# Minibinder variants against a bacterial four-helix bundle

The target was a four-helix bundle protein from bacteria, and the sequence used may cover only one domain of it. The site was a largely helical surface with an adjoining loop.

Target sequence: MKFSFENLEVYQRAIKFNLVIDDILKREGVTRTLADQLSRAAISIPLNIAEGNGRWHKGDKRQFFWIARGSAFECIPAIEILSLKNAISGQEKDSLRSDLEVIGRMLTKLAQAQDGRSQSLSRLNTQTKYP

Starting minibinder, 83 residues: MSRRLRREIEREVLRAKTLEEAARIIVKARFEHGADAAIMADFVVAYARRKGLTTEEQVELLALFSGMIGEERERRHRRGEGV

On the target, I43, P46, L47 and A50 formed a nonpolar patch alongside F5, Y11 and I15. Charged residues, including D22, D23, D36, R40 and E51, lay around it, and the loop contributed R55 and W56.

All structures and binding effects described here were computed, not measured. Each step applied one or more binder mutations to the reference, meaning the best design up to that point, and was compared with it.

## 1. A41V/E74Q

Once A41V/E74Q was in the sequence, predicted affinity was lower. A41V put a branched side chain on binder helix 3, and E74Q removed a negative charge from helix 4. Neither the start nor this variant could be placed reliably on the target, so contacts could not explain the loss or assign it to either mutation. The start remained the reference.

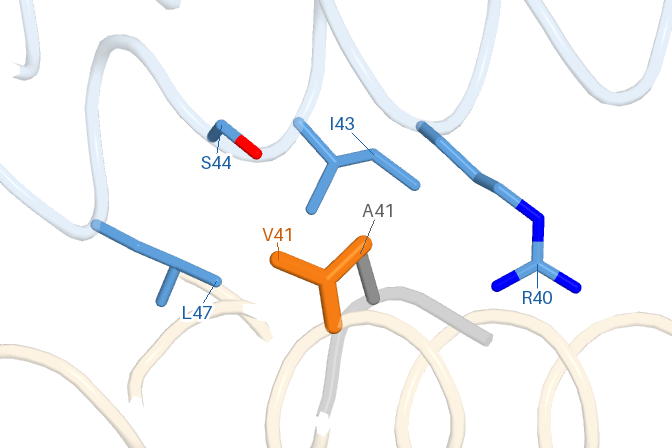
Binder mutation A41V, with the old side chain in gray, the new one in orange, and target R40, I43, S44 and L47 in blue. The close-ups each come from a single predicted structure, whose polar contacts are dashed; a bond that most other predictions lack is treated as absent in the text.

## 2. H77K/V83R

H77K/V83R was judged neutral for predicted binding. Both mutations added positive charge near the binder's C terminus, one in helix 4 and one in the tail beyond it. The binding geometry remained uncertain, and neither was kept.

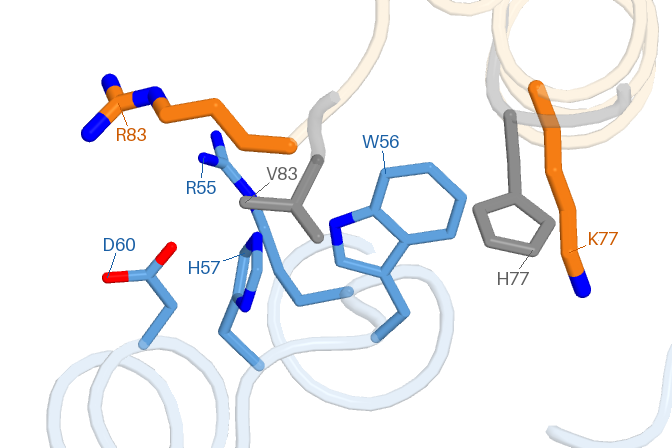
Binder mutations H77K and V83R with target R55, W56, H57 and D60.

## 3. S66T

Incorporating S66T greatly boosted predicted affinity. The binder now took up a well-defined position, with T66 on helix 4 hydrogen bonding to target Y11 and packing against both that ring and target L47.

Threonine keeps serine's hydroxyl and adds a methyl group. That probably suited a spot where a polar partner sat among nonpolar side chains, since the methyl could fill space and help orient the hydroxyl. S66T was carried forward in the new reference.

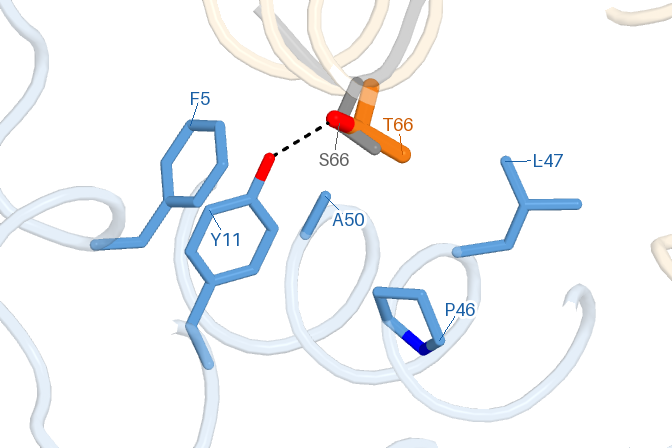
Binder mutation S66T with target F5, Y11, P46, L47 and A50.

## 4. A41D/E71L

The next pair was A41D/E71L, which badly hurt predicted binding. In the reference, binder A41 lay against target R40 and I43, while binder E71 on helix 4 touched target F3. The variant had no dependable placement.

Aspartate can pair with arginine, but pressing a carboxylate against target I43 may have cost more than any attraction to R40 could repay. E71L could also have contributed, and both were dropped.

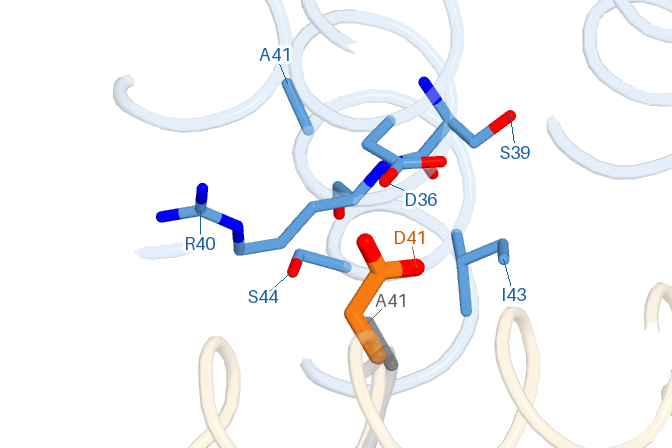
Binder mutation A41D, with the variant overlaid on the reference pose, near target D36, S39, R40, I43 and S44.

## 5. G67T

Once G67T was made, the modelled binder gripped the target far more loosely than the reference did. G67 on helix 4 had only grazed target F3 and F5. Threonine packed against F3, but binder Q58 lost its hydrogen bond to target D22. A branched side chain where there had been none may have disturbed the seating of the helix. Glycine stayed.

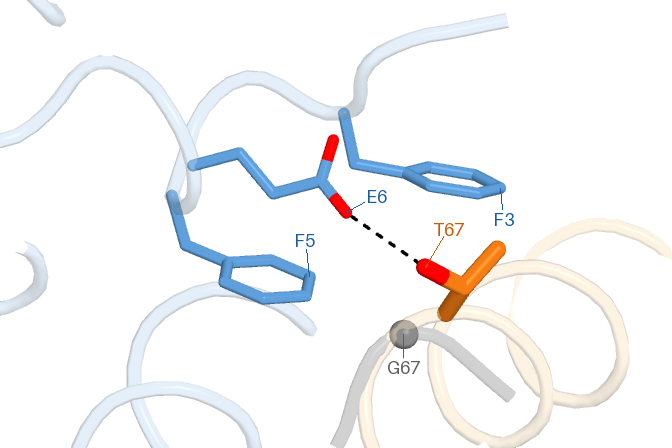
Binder mutation G67T with target F3, F5 and E6.

## 6. T55Y

With T55Y in the sequence, computed affinity was much lower. T55, at the beginning of helix 4, had rested against target L19 and hydrogen bonded to target D22 and D23. The tyrosine variant could not be positioned with confidence. Tyrosine also has a hydroxyl, but carries it on a bulky ring, probably too far out to serve the same partners. The mutation was dropped.

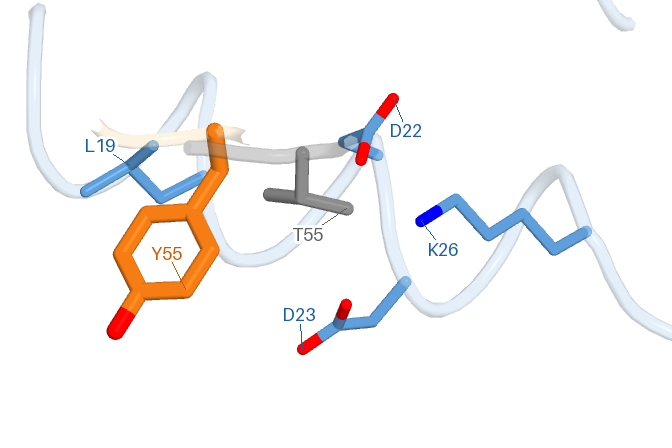
Binder mutation T55Y with target L19, D22, D23 and K26.

## 7. V45I

V45I was a big winner for predicted binding. Valine on helix 3 had only just reached target D36, S39 and I43, whereas isoleucine packed against these and target R40.

The extra carbon appeared to close a gap, meeting I43 and the nonpolar portions of its polar neighbours. The gain came even though binder Q58 lost its hydrogen bond to target D22. The reference became V45I/S66T.

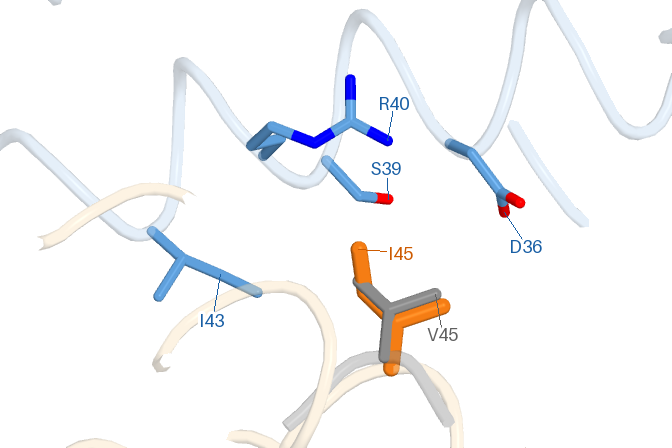
Binder mutation V45I with target D36, S39, R40 and I43.

## 8. R73L

Incorporating R73L left predicted affinity about the same. R73 on helix 4 had formed a salt bridge with target E51 and lain against target G54 and R55, close to the latter's positive charge. Leucine packed against E51 and G54, while binder F65 lost contact with target I43. Removing an attraction and a repulsion together may have evened out. Arginine was retained.

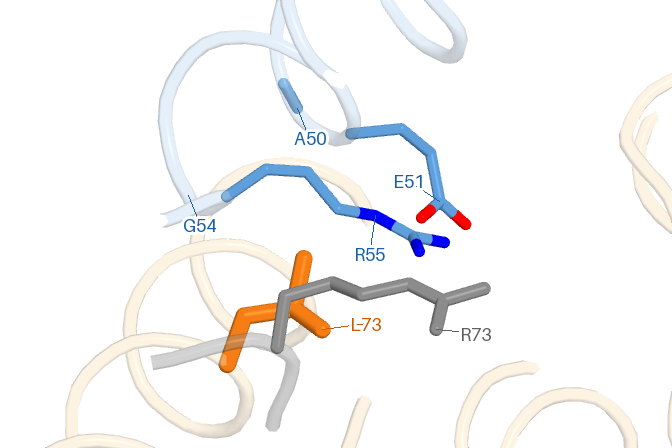
Binder mutation R73L with target A50, E51, G54 and R55.

## 9. T66S

This step tried the reversion T66S, which severely hurt modelled binding. Serine touched target F5 and Y11 but lacked threonine's hydrogen bond to Y11 and its contact with target L47. Binder L62 and F65 also lost their contacts with target P46 and I43, respectively, although binder A37 gained one with target S44.

A hydroxyl alone seemed insufficient, supporting the idea that the methyl helped hold it in place. T66 stayed.

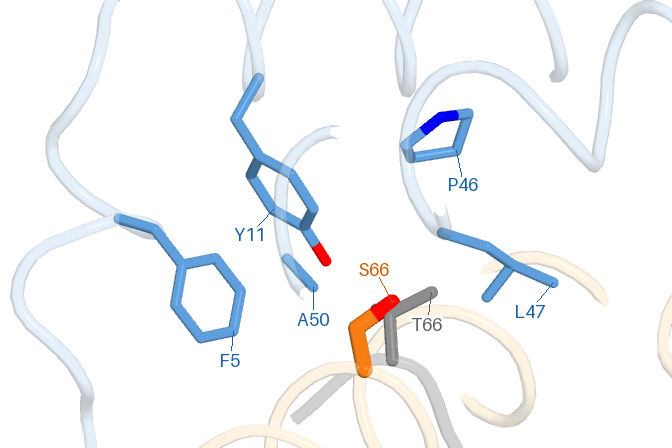
Binder mutation T66S with target F5, Y11, P46, L47 and A50.

## 10. V83R

Once V83R was made on its own, the binder was predicted to grip about as tightly as the reference. The terminal valine had brushed target R55, and arginine brushed target H57 instead. Binder Q58 regained its hydrogen bond to target D22 without evident benefit. The tail was probably too lightly engaged to matter, and the mutation was not kept.

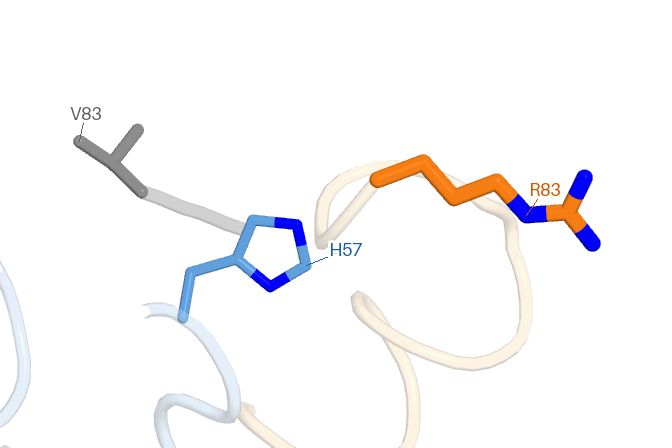
Binder mutation V83R near target H57, with the old binder overlaid on the new pose.

## 11. M40L/G67Y

Once M40L/G67Y was in the sequence, expected affinity was lower. Position 40 on binder helix 3 contacted target L47 as either methionine or leucine. Binder Y67 leaned on target F3, where glycine had skimmed F3, F5 and E6.

The result fitted a preference for glycine at 67, as in step 5, but the effect of M40L could not be separated out. Neither was kept.

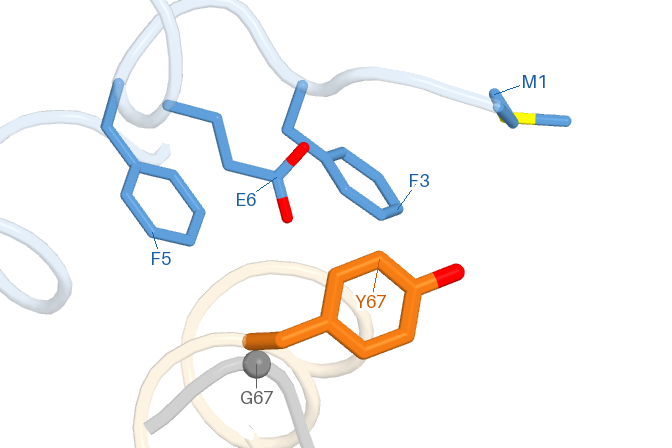
Binder mutation G67Y with target M1, F3, F5 and E6.

## 12. A41L

A41L was a heavy loser for predicted binding. Alanine had fitted against target R40 and I43, and with leucine there was no reliable complex. Because this lone mutation added bulk without charge, it suggested a shortage of room. The losses in the pairs containing A41V and A41D agreed with that reading. Alanine stayed.

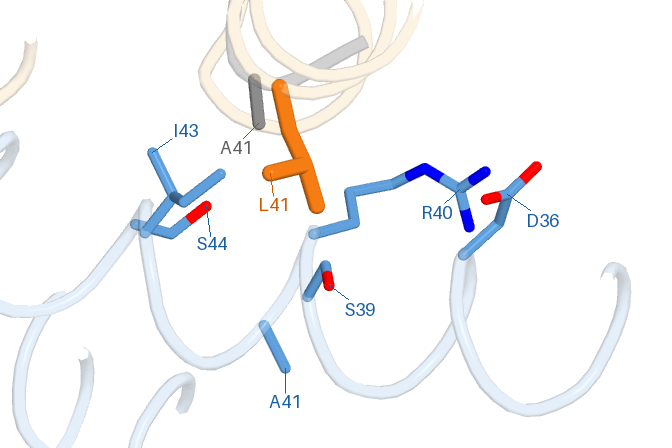
Binder mutation A41L, with the variant overlaid on the reference pose, near target D36, S39, R40, I43 and S44.

## 13. Q58S/F65M

Incorporating Q58S/F65M boosted computed affinity. Both positions lay on binder helix 4. Q58 had made glancing contact with target D22 and I43, and serine kept only the touch on D22. F65 had packed against target I43 and L47, and methionine kept L47.

Elsewhere, binder A37, L62 and T66 gained packing against target S44, L47 and Y11, respectively, while binder E71 lost target F3. Replacing a rigid ring with a flexible chain may have let the neighbours settle closer, though this step alone could not apportion credit. Both mutations entered the reference.

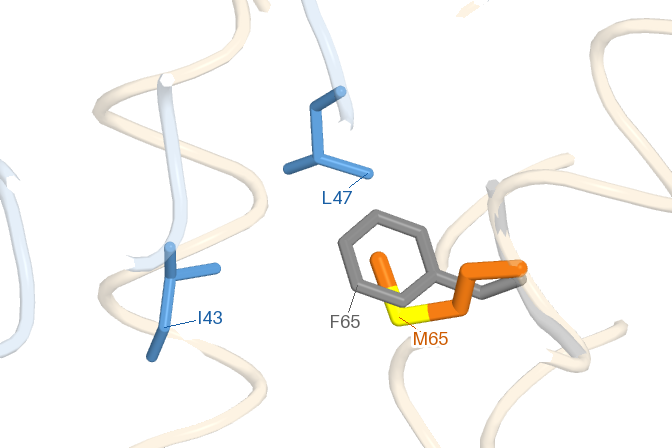
Binder mutation F65M with target I43 and L47.

## 14. T55M

Next came T55M, which hurt predicted binding. Threonine had contacted target L19 and hydrogen bonded to target D22. Methionine lay against target D22 and D23 with no hydroxyl to offer their carboxylates, a plausible reason for the loss. Binder R73 also stopped packing against target R55. The reference was unchanged.

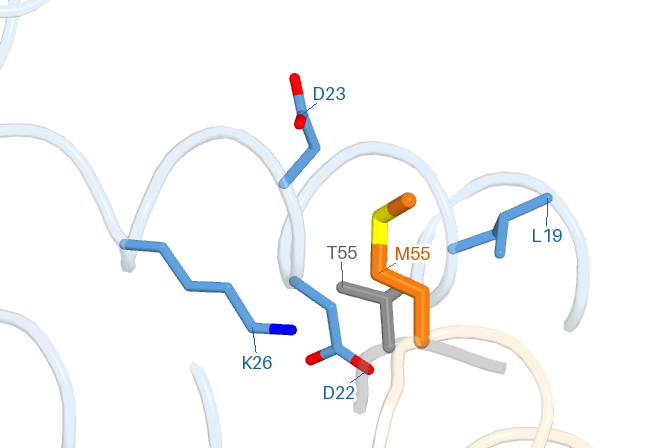
Binder mutation T55M with target L19, D22, D23 and K26.

## 15. S58Q

Once S58Q was made, the modelled grip was about as tight as that of the reference. Glutamine lightly touched target I43 as well as D22, and binder L62 lost contact with target I15 and P46. Since undoing Q58S made little difference, F65M was the likely source of the gain in step 13. S58 remained.

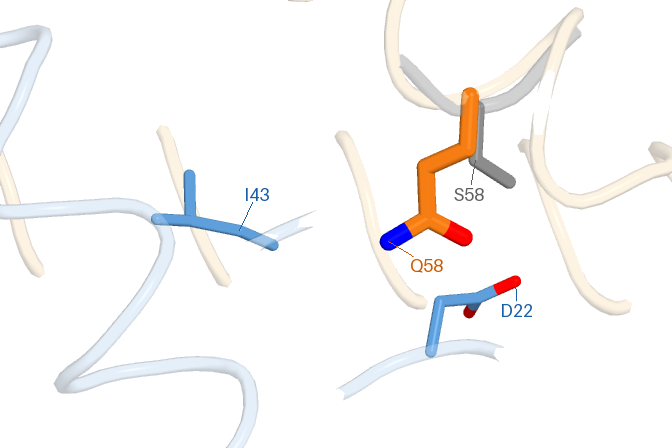
Binder mutation S58Q with target D22 and I43.

## 16. T54R

With T54R in the sequence, predicted affinity was essentially unchanged. T54, in the loop before helix 4, had been at the edge of contact with target D22 and K26. Arginine found no lasting partner on the target and presumably faced solvent. Binder R30 and R73 no longer sat near the like charge of target R55, and R73 lost contact with target G54. The mutation was not kept.

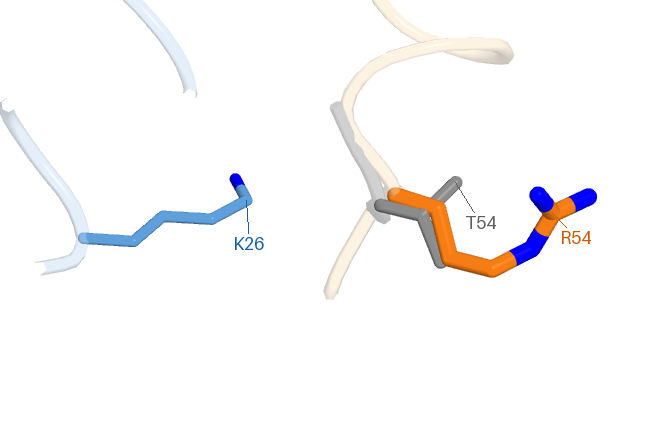
Binder mutation T54R with target K26.

## 17. T66W

T66W was a major loser for modelled binding. Threonine had nestled among target F5, Y11, P46, L47 and A50. Tryptophan still touched Y11 and A50 and reached target F3, I49 and N53, but lacked the hydrogen bond to Y11.

On binder helix 3, A37 and M40 lost target L47, and V44 lost target I43, suggesting that the large ring wedged that helix away. A new hydrogen bond from binder T55 to target K26 and packing of binder V59 against target I15 did not compensate. T66 stayed.

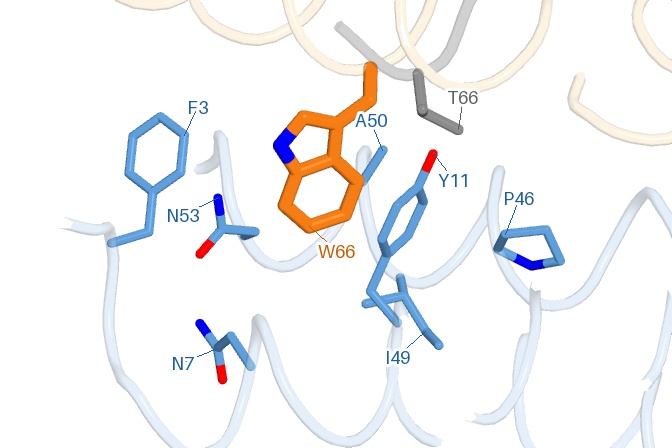
Binder mutation T66W with target F3, Y11, P46, I49, A50 and N53.

## 18. T55S

Incorporating T55S did not appreciably alter predicted affinity. Serine gave up threonine's contact with target L19, kept the hydrogen bond to target D22, and bonded to the side chain and backbone of target D23. Binder E56, V59 and E71 picked up target L19, N18 and F3, respectively. Set beside tyrosine and methionine, this suggested that a hydroxyl on a short side chain was what mattered. The reference kept T55.

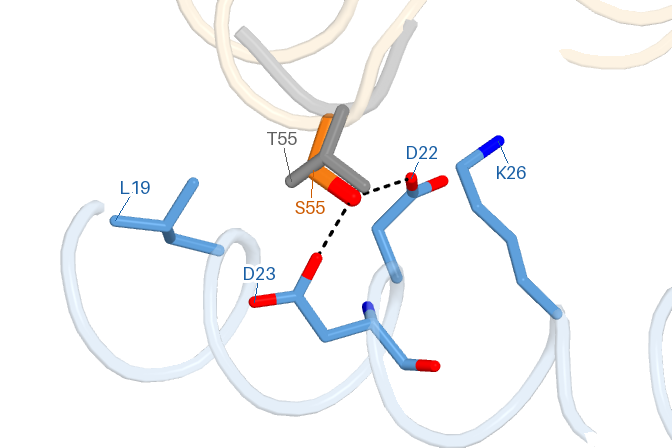
Binder mutation T55S with target L19, D22, D23 and K26.

## The best design

The best design carried V45I/Q58S/F65M/S66T. It was predicted to bind far better than the start, and its interface was modelled with confidence.

Final sequence: MSRRLRREIEREVLRAKTLEEAARIIVKARFEHGADAAIMADFVIAYARRKGLTTEESVELLALMTGMIGEERERRHRRGEGV

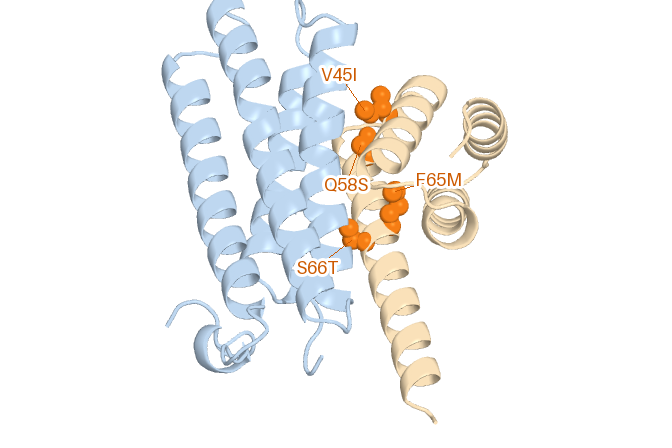
The whole final complex, with the target in pale blue, the binder in pale orange, and side chains that differ from the start as orange spheres.

## What this target wants from a binder

The predictions favored binder helices 3 and 4 fitting closely over target I43 and L47. On helix 4, that meant threonine at 66 to hydrogen bond with target Y11, methionine over phenylalanine at 65, and threonine or serine at 55 for target D22. On helix 3, it meant a small alanine at 41 and isoleucine over valine at 45. Binder M40, V44, L62 and I69 added packing, and binder R30, D42 and R49 formed salt bridges, though none of these was tested alone.

The substitutions tried at binder positions 54, 58, 73 and 83 made little predicted difference. The predictions argued against serine or tryptophan at 66, long or bulky residues at 55, added bulk at 41, and replacing glycine at 67.